Target: SKP1-like protein from Pentapetalae

Target sequence: MSSADASQKIIVLKSSDGETFDVEESVALESQTIKHMIEDNCADTTIPLPNVTSRILAKVIEYCKKHVEAASKVTSDGGMCSSDKVVDDELKAFDTEFVKVDQGTLFDLILAANYLNIKSLLDLTCQTVADMIKGKTPEEIRKTFNIKNDFSPEEEEEVRRENAWAFE

Starting nanobody, numbered sequentially along the chain: QVQLQESGGGLVQAGGSLRLSCKASGIIFRDSITTWYRQAPGKERELVALIAPSGNTLTVDSVKGRFTISRDNVQNTVYLEMNNLKPEDTAVYYCNAIEFHQYEDYWGQGTQVTVSS

Here is the predicted structure of the unmutated complex.
């Protein structure tokens, strides 16, 4: 019995800093940007991603793998004792932990998800930022995200002091 | 050079509608979190609504159901549609964008909205 039809395609992704990642096609297709590159096939299996570092790409691949795996479990387990609720709860727990990162990594994930057009990852990361903004003044938001625009010297000192504890 | 330009403010009677626009140059709103703030006389600037790159929006309770934020990625413009306006909505409305590449925010000059009874 064949385990794959025609071929088990491996897509090679190349990060901005030159590292390569071998991913199954199903994982790569979570990105509409990569999907279009595959469909337009300019000859090679290697797909350059000049706007995504290896560190961030590794995290994006981890996210996509978990979500593809979860979707597969629902399909194969949907007959008898499968519990869509159990798989869904495990995926929600994964997503919750996935975005427990520093604000710089969170911004980088937003940019990567937006560039790669991974709707679910973009929704998750943007909602996380929106939740952090809710109920805050512009000054509090600048402190939360370490935004350095238009601060006076007094405000810069206050931002430094408050940012140390605001991210605990 | 980044510039945000608000337009669409003015004088309107209570119950009326206005649509504010914020057009950007030098940044792309699809890569930004864009927020409308307002400042009434003698009060602090307060958040009204935001839109994230994903299209997710947040609207504060005081204007929920009456104001809608949206974005046009082709025109690189963010809108605030304001319906059923009330005198307490009178304020200067400001567009703000947080740009993720440079970790900076940018502000427009503001547009006055005045709601008469």
């Amino acid at each position: 019995m064949s385990s794959a039809d025609a071929s088990q395609k491996i897509i090679v992704l190349k990060s901005s800093d030159g590292e390569t990642f071998d991913v199954e096609e199903s994982v790569a297709l979570e990105s509409q940007t990569i999907k279009h590159m595959i469909e337009d096939n300019c000859a090679d299996t290697t797909i350059p991603l000049p706007n995504v570092t290896s560190r961030i790409l590794a995290k994006v691949i981890e996210y996509c793998k978990k979500h593809v795996e979860a979707a597969s479990k629902v399909t194969s387990d949907g007959g008898m004792c499968s519990s869509d609720k159990v798989v869904d709860d495990e995926l929600k727990a994964f997503d919750t932990e996935f975005v427990k990162v520093d604000q710089g990594t969170l911004f980088d994930l937003i940019l990567a998800a937006n560039y790669l057009n991974i709707k679910s990852l973009l929704d998750l990361t943007c909602q996380t930022v929106a939740d952090m903004i809710k109920g805050k003044t512009p000054e509090e938001i600048r402190k939360t995200f370490n935004i350095k625009n238009d601060f006076s010297p007094e405000e810069e000192e206050e931002v430094r002091r408050e940012n140390a504890w605001a991210f605990e | 050079q980044v510039q945000l330009q608000e337009s669409g403010g003015g004088l309107v009677q209570a119950g009326g509608s206005l649509r504010l626009s914020c057009k950007a140059s030098g940044i792309i709103f699809r890569d930004s979190i864009t927020t409308w703030y307002r400042q009434a006389p003698g009060k602090e600037r307060e958040l009204v609504a935001l839109i994230a790159p994903s299209g997710n929006t947040l609207t504060v309770d005081s204007v929920k159901g009456r104001f809608t934020i949206s974005r046009d990625n082709v025109q690189n413009t963010v809108y605030l549609e304001m319906n059923n306006l009330k005198p307490e909505d009178t304020a200067v409305y400001y567009c703000n964008a947080i740009e993720f590449h440079q970790y900076e925010d940018y502000w427009g000059q503001g547009t006055q909205v005045t709601v008469s009874s």

All structures, and all gains and losses in binding, were computed rather than measured.

The binder's Pro53Val variant was predicted to bind more weakly than the starting design. Pro53, in CDR2, had rested against target Cys126, whereas with valine the nanobody could not be placed reliably. The proline ring may have helped to shape this loop, and the starting design remained the current lead.

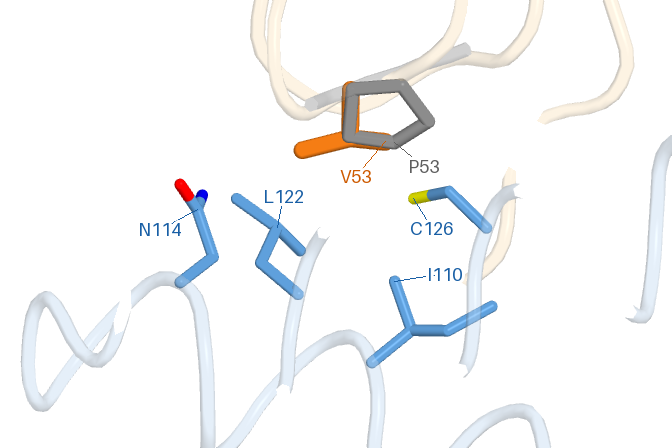
Pro53Val is shown with the old side chain in gray, the new one in orange, and target Ile110, Asn114, Leu122 and Cys126 in blue. Here and below, any dashes link polar atoms that lie close in one sampled model; the text goes by what most predictions agree on, which may be fewer bonds.

Variant Tyr106Asp, in CDR3, gave a large loss of predicted affinity. Tyr106 had made no consistent contact with the target, yet the variant had no well-defined binding mode. Interface contacts did not explain the loss, and tyrosine was retained.

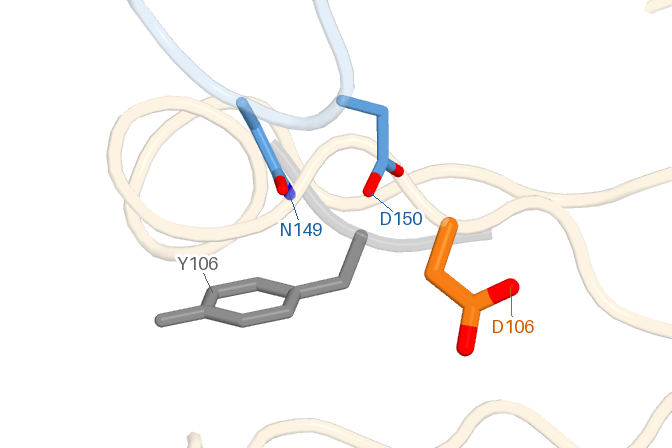
Tyr106Asp is overlaid on the earlier pose, with target Asn149 and Asp150.

Once Asn56Gly and Phe100Arg were introduced together, binding was expected to decrease sharply relative to the current lead. In the binder, Asn56 of CDR2 had only grazed target Asp123 and Gln127, while Phe100 of CDR3 had lain against target Phe107, Ile110 and Leu111. No dependable complex emerged, and the pair was dropped. A charged arginine would plausibly suit that hydrophobic patch poorly, but its effect was not separated from that of the glycine.

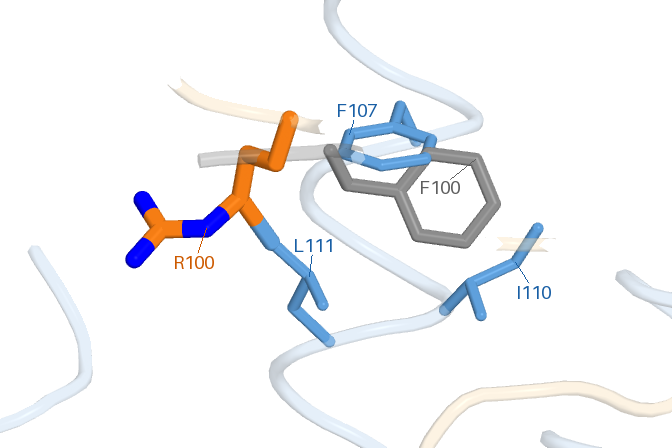
Phe100Arg is shown with target Phe107, Ile110 and Leu111.

For Ser54Asn, in CDR2, the prediction was greatly improved binding relative to the current lead. Serine had sat against target Leu122, Asp123 and Cys126. Asparagine kept the Leu122 and Cys126 contacts and formed a hydrogen bond to Asp123, probably because its longer amide side chain could reach the carboxylate. Elsewhere, binder Asp31 gained contact with target Leu111, and binder Pro53 with target Ile110. This variant became the current lead.

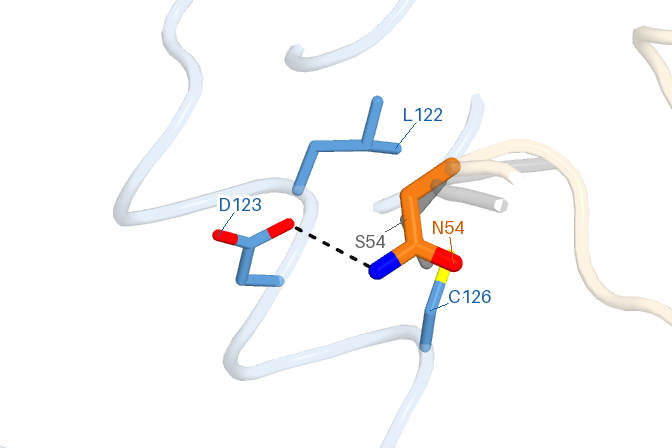
Ser54Asn is shown with target Leu122, Asp123 and Cys126.

Next, Asp31Leu in CDR1 was examined, and modelled binding was greatly diminished by it. Asp31 had touched target Leu111 and hydrogen-bonded to target Asn114. A leucine side chain cannot make that bond, which may be why the variant found no clear position on the target. Aspartate stayed.

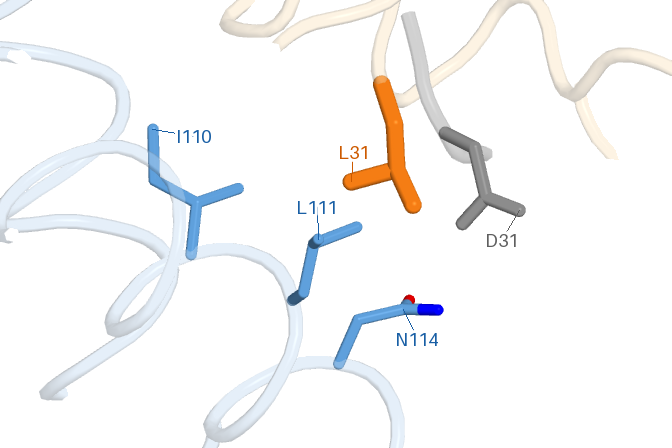
Asp31Leu is shown with target Ile110, Leu111 and Asn114.

With Arg30Leu and Asn54Phe in place, the target was predicted to be engaged less well than by the current lead. Arg30, in CDR1, had hydrogen-bonded to target Asn114 through both backbone and side chain, whereas Leu30 made no lasting contact. Phe54 gave up the bond to target Asp123 and lay against target Ile110, Leu111, Asn114 and Leu122.

The nanobody also shifted. Its Phe100 gained contacts with target Gln103 and Phe145, including a backbone hydrogen bond to the former, but its Asp31 lost target Leu111 and Asn114, and its Pro53 lost target Cys126. The new packing apparently did not repay the lost polar bonds, although neither substitution could be blamed alone. Both were discarded.

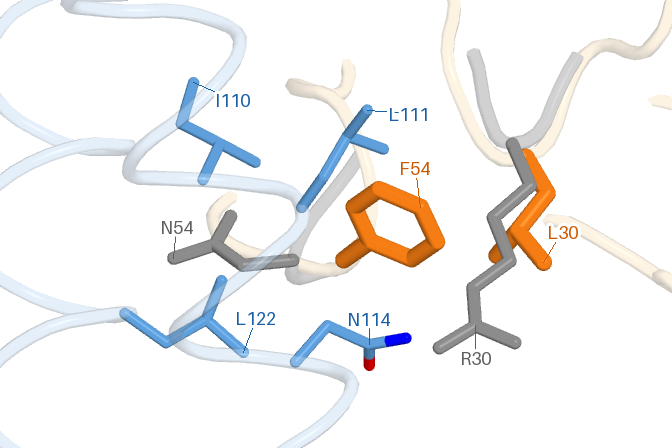
Asn54Phe and Arg30Leu are shown with target Ile110, Leu111, Asn114 and Leu122, the old binder overlaid on the new pose.

The Asn54Gly variant was expected to show much weaker binding than the current lead. Glycine removed the side chain that had bonded to target Asp123 and touched target Leu122 and Cys126, and the binder's placement became uncertain. Both the missing amide and a more flexible loop could have contributed, and Asn54 was kept.

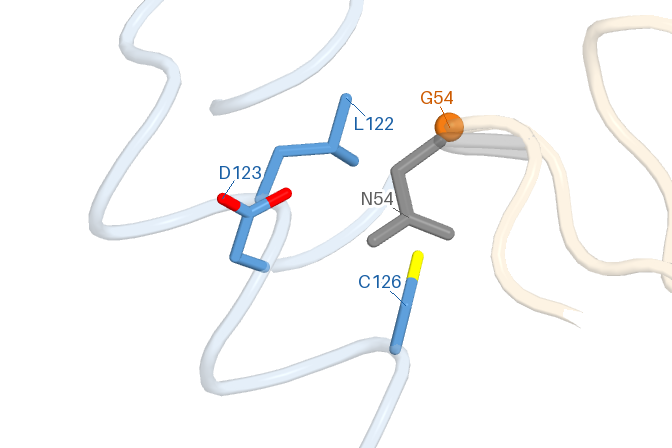
Asn54Gly is overlaid on the earlier pose, with target Leu122, Asp123 and Cys126.

The variant combining Asn54Met and Asp105Phe led to a steep loss of predicted affinity. It removed both the amide that had bonded to target Asp123 and the CDR3 aspartate that had formed a salt bridge with target Arg142 and touched target Ile147. No trustworthy arrangement was obtained. Neither nonpolar replacement could reproduce those polar interactions, a likely cause of the loss, and neither was carried forward.

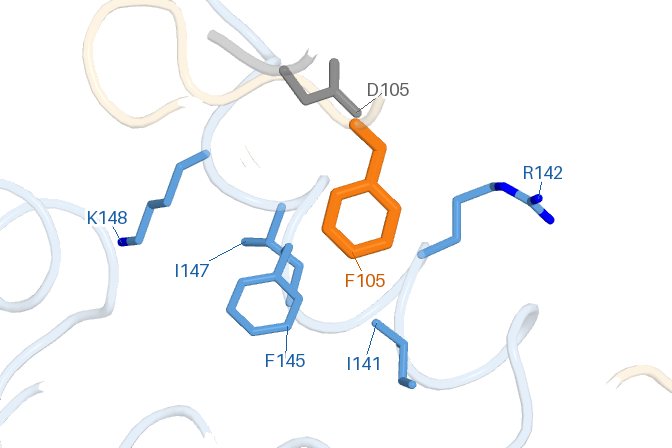
Asp105Phe is shown with target Ile141, Arg142, Phe145, Ile147 and Lys148.

Once His101Trp was introduced into CDR3, binding was expected to fall far below that of the current lead. His101 had leaned on target Leu111, while the tryptophan variant did not settle into a definite complex. The larger ring may have fitted poorly, and histidine was retained.

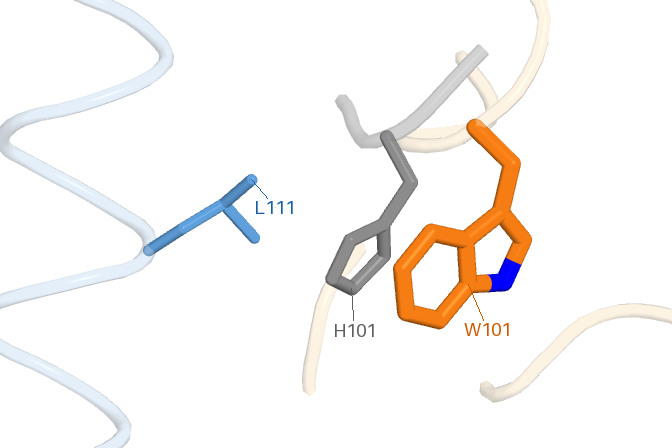
His101Trp is overlaid on the earlier pose, with target Leu111.

For His101Phe, the computed verdict was greatly weakened binding relative to the current lead. Phenylalanine could in principle have taken over the contact with target Leu111, but again no reliable complex formed, and the lead was unchanged. Taken with tryptophan, this suggested that histidine's smaller size or its polarity mattered, though the contacts did not reveal which.

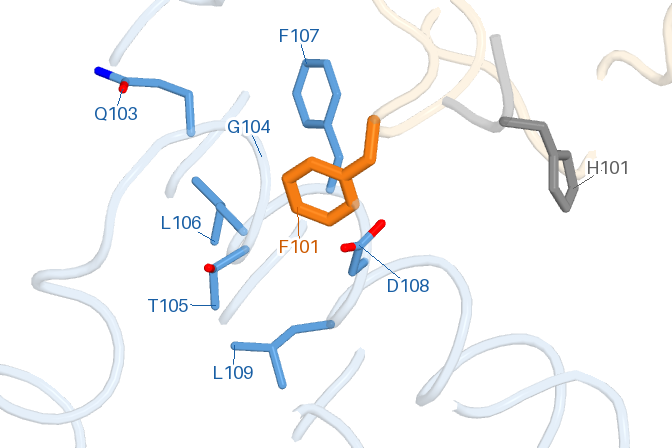
His101Phe is overlaid on the earlier pose, with target residues Gln103 through Leu109.

Ile98Leu and Tyr103Met, both in CDR3, were examined together, and predicted binding was enhanced by them. Ile98 had contacted target Phe107 and Ile147, and leucine kept both while also reaching target Phe145. Met103 preserved the tyrosine's packing against target Gly104 and Phe107 but gave up its hydrogen bonds to the target's Gly104 backbone and Asp108. Binder Pro53 also lost touch with target Ile110. A better nonpolar fit may have outweighed these losses, although neither substitution was tested alone. The double variant became the current lead.

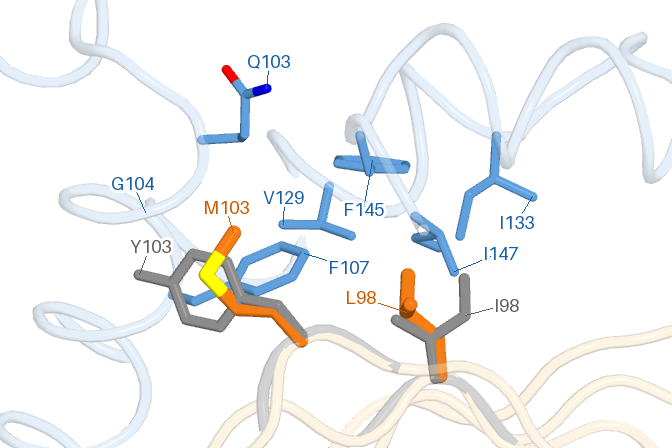
Ile98Leu and Tyr103Met are shown with target residues including Gly104, Phe107, Phe145 and Ile147, the old binder overlaid on the new pose.

With Asp31Leu placed in this new background, the target was modelled as engaged far worse than by the current lead. Asp31 had still been touching target Leu111 and bonding to target Asn114, and leucine again left the binding mode unresolved. The repeat strengthened the inference that this position needed a polar partner for Asn114, and the substitution was dropped.

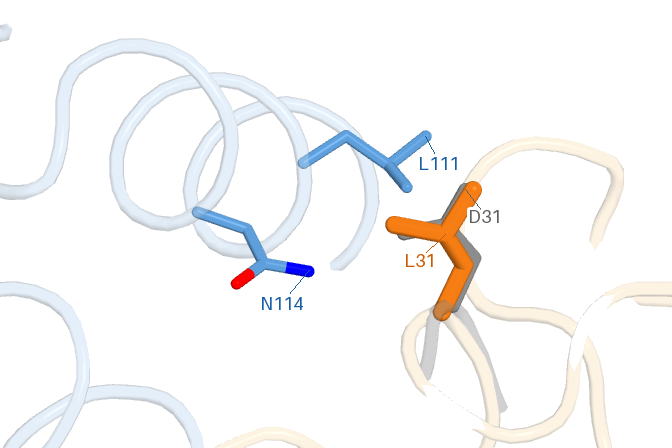
Asp31Leu is overlaid on the earlier pose, with target Leu111 and Asn114.

The Asp105Phe variant, this time a single substitution, was predicted to bind much more weakly than the current lead. Phenylalanine still touched target Arg142 and Ile147 and added target Ile141 and Asp150, but the salt bridge to Arg142 was gone. The charge pair appeared to be worth more than the broader contact, and Asp105 stayed.

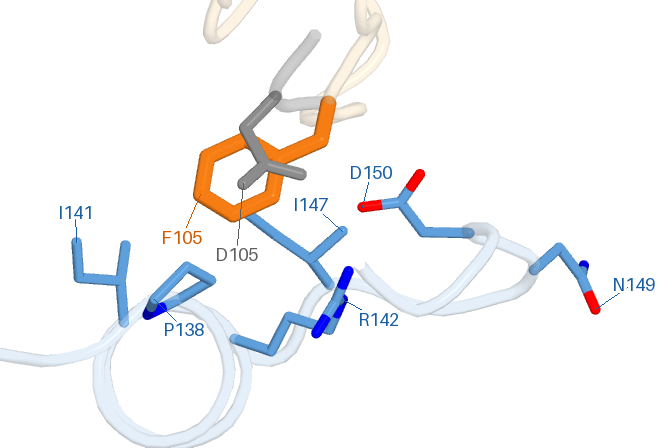
Asp105Phe is shown with target residues including Ile141, Arg142, Ile147 and Asp150.

Variant Ala52Ser, in CDR2, produced a large loss of predicted affinity. Both alanine and serine sat against target Cys126, so the contacts did not account for the result. One possibility was the cost of burying a hydroxyl without a good hydrogen-bond partner. Alanine was kept.

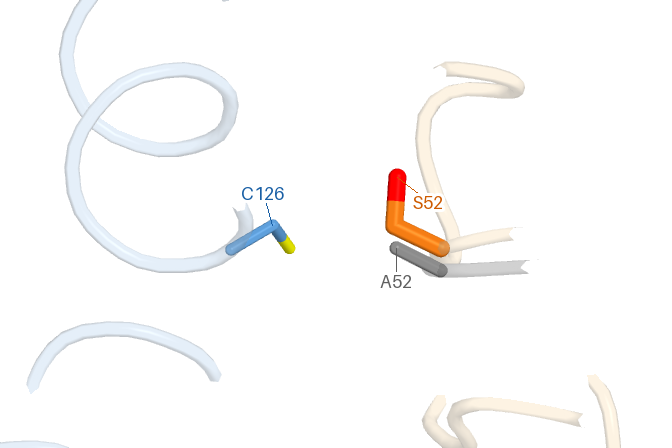
Ala52Ser is shown with target Cys126.

Once Leu58Asp was introduced into CDR2, binding was expected to increase relative to the current lead. Leucine had simply rested against target Lys134. Aspartate kept that contact and added a salt bridge to the lysine, the likely source of the gain. The substitution was carried forward.

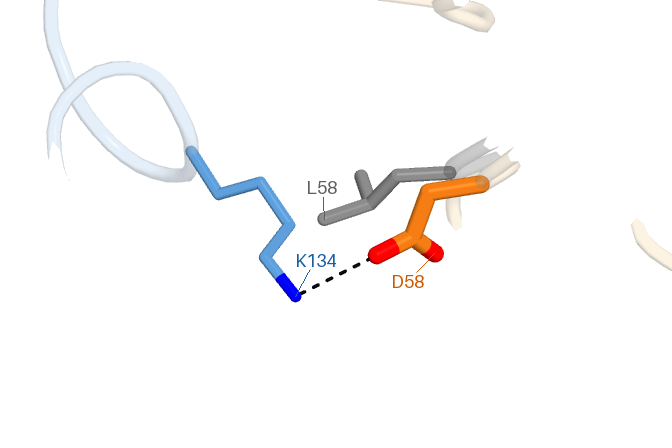
Leu58Asp is shown with target Lys134.

The best design overall carried Ser54Asn, Leu58Asp, Ile98Leu and Tyr103Met. Its predicted binding was far better than that of the starting nanobody, and its interface was modelled with confidence.

Final sequence: QVQLQESGGGLVQAGGSLRLSCKASGIIFRDSITTWYRQAPGKERELVALIAPNGNTDTVDSVKGRFTISRDNVQNTVYLEMNNLKPEDTAVYYCNALEFHQMEDYWGQGTQVTVSS

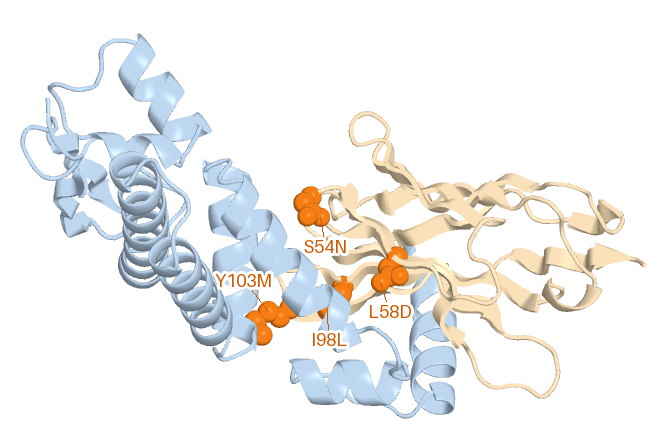
The whole final complex is shown with the target in pale blue, the binder in pale orange and the side chains that differ from the start as orange spheres.

Against this target, the predictions favored a hydrophobic contact surface supported by well-matched polar groups. In CDR3, binder Phe100 covered target Phe107, Ile110, Leu111 and Val129, while the nonpolar Leu98 and Met103, favored as a pair, also met target Phe107. Binder Ile33 and Leu50 lay along the target helix bearing Val129, Ala130 and Ile133, and framework Tyr37 and Trp107 met target Pro138. Beside target Cys126, the binder's small Ala52 and rigid Pro53 were preferred to the alternatives tried.

The favored polar partners were binder Asp31 and the Arg30 backbone for target Asn114, an asparagine at binder position 54 for target Asp123, and aspartates at binder positions 58 and 105 for target Lys134 and Arg142. The predictions argued against trading such partners for hydrophobic side chains, even where new contacts appeared. They also disfavored, in the binder, glycine at 54, serine at 52, larger aromatic rings at 101 and, less certainly, arginine at 100. Binder Tyr106 was better kept than exchanged for aspartate, despite having no consistent contact with the target.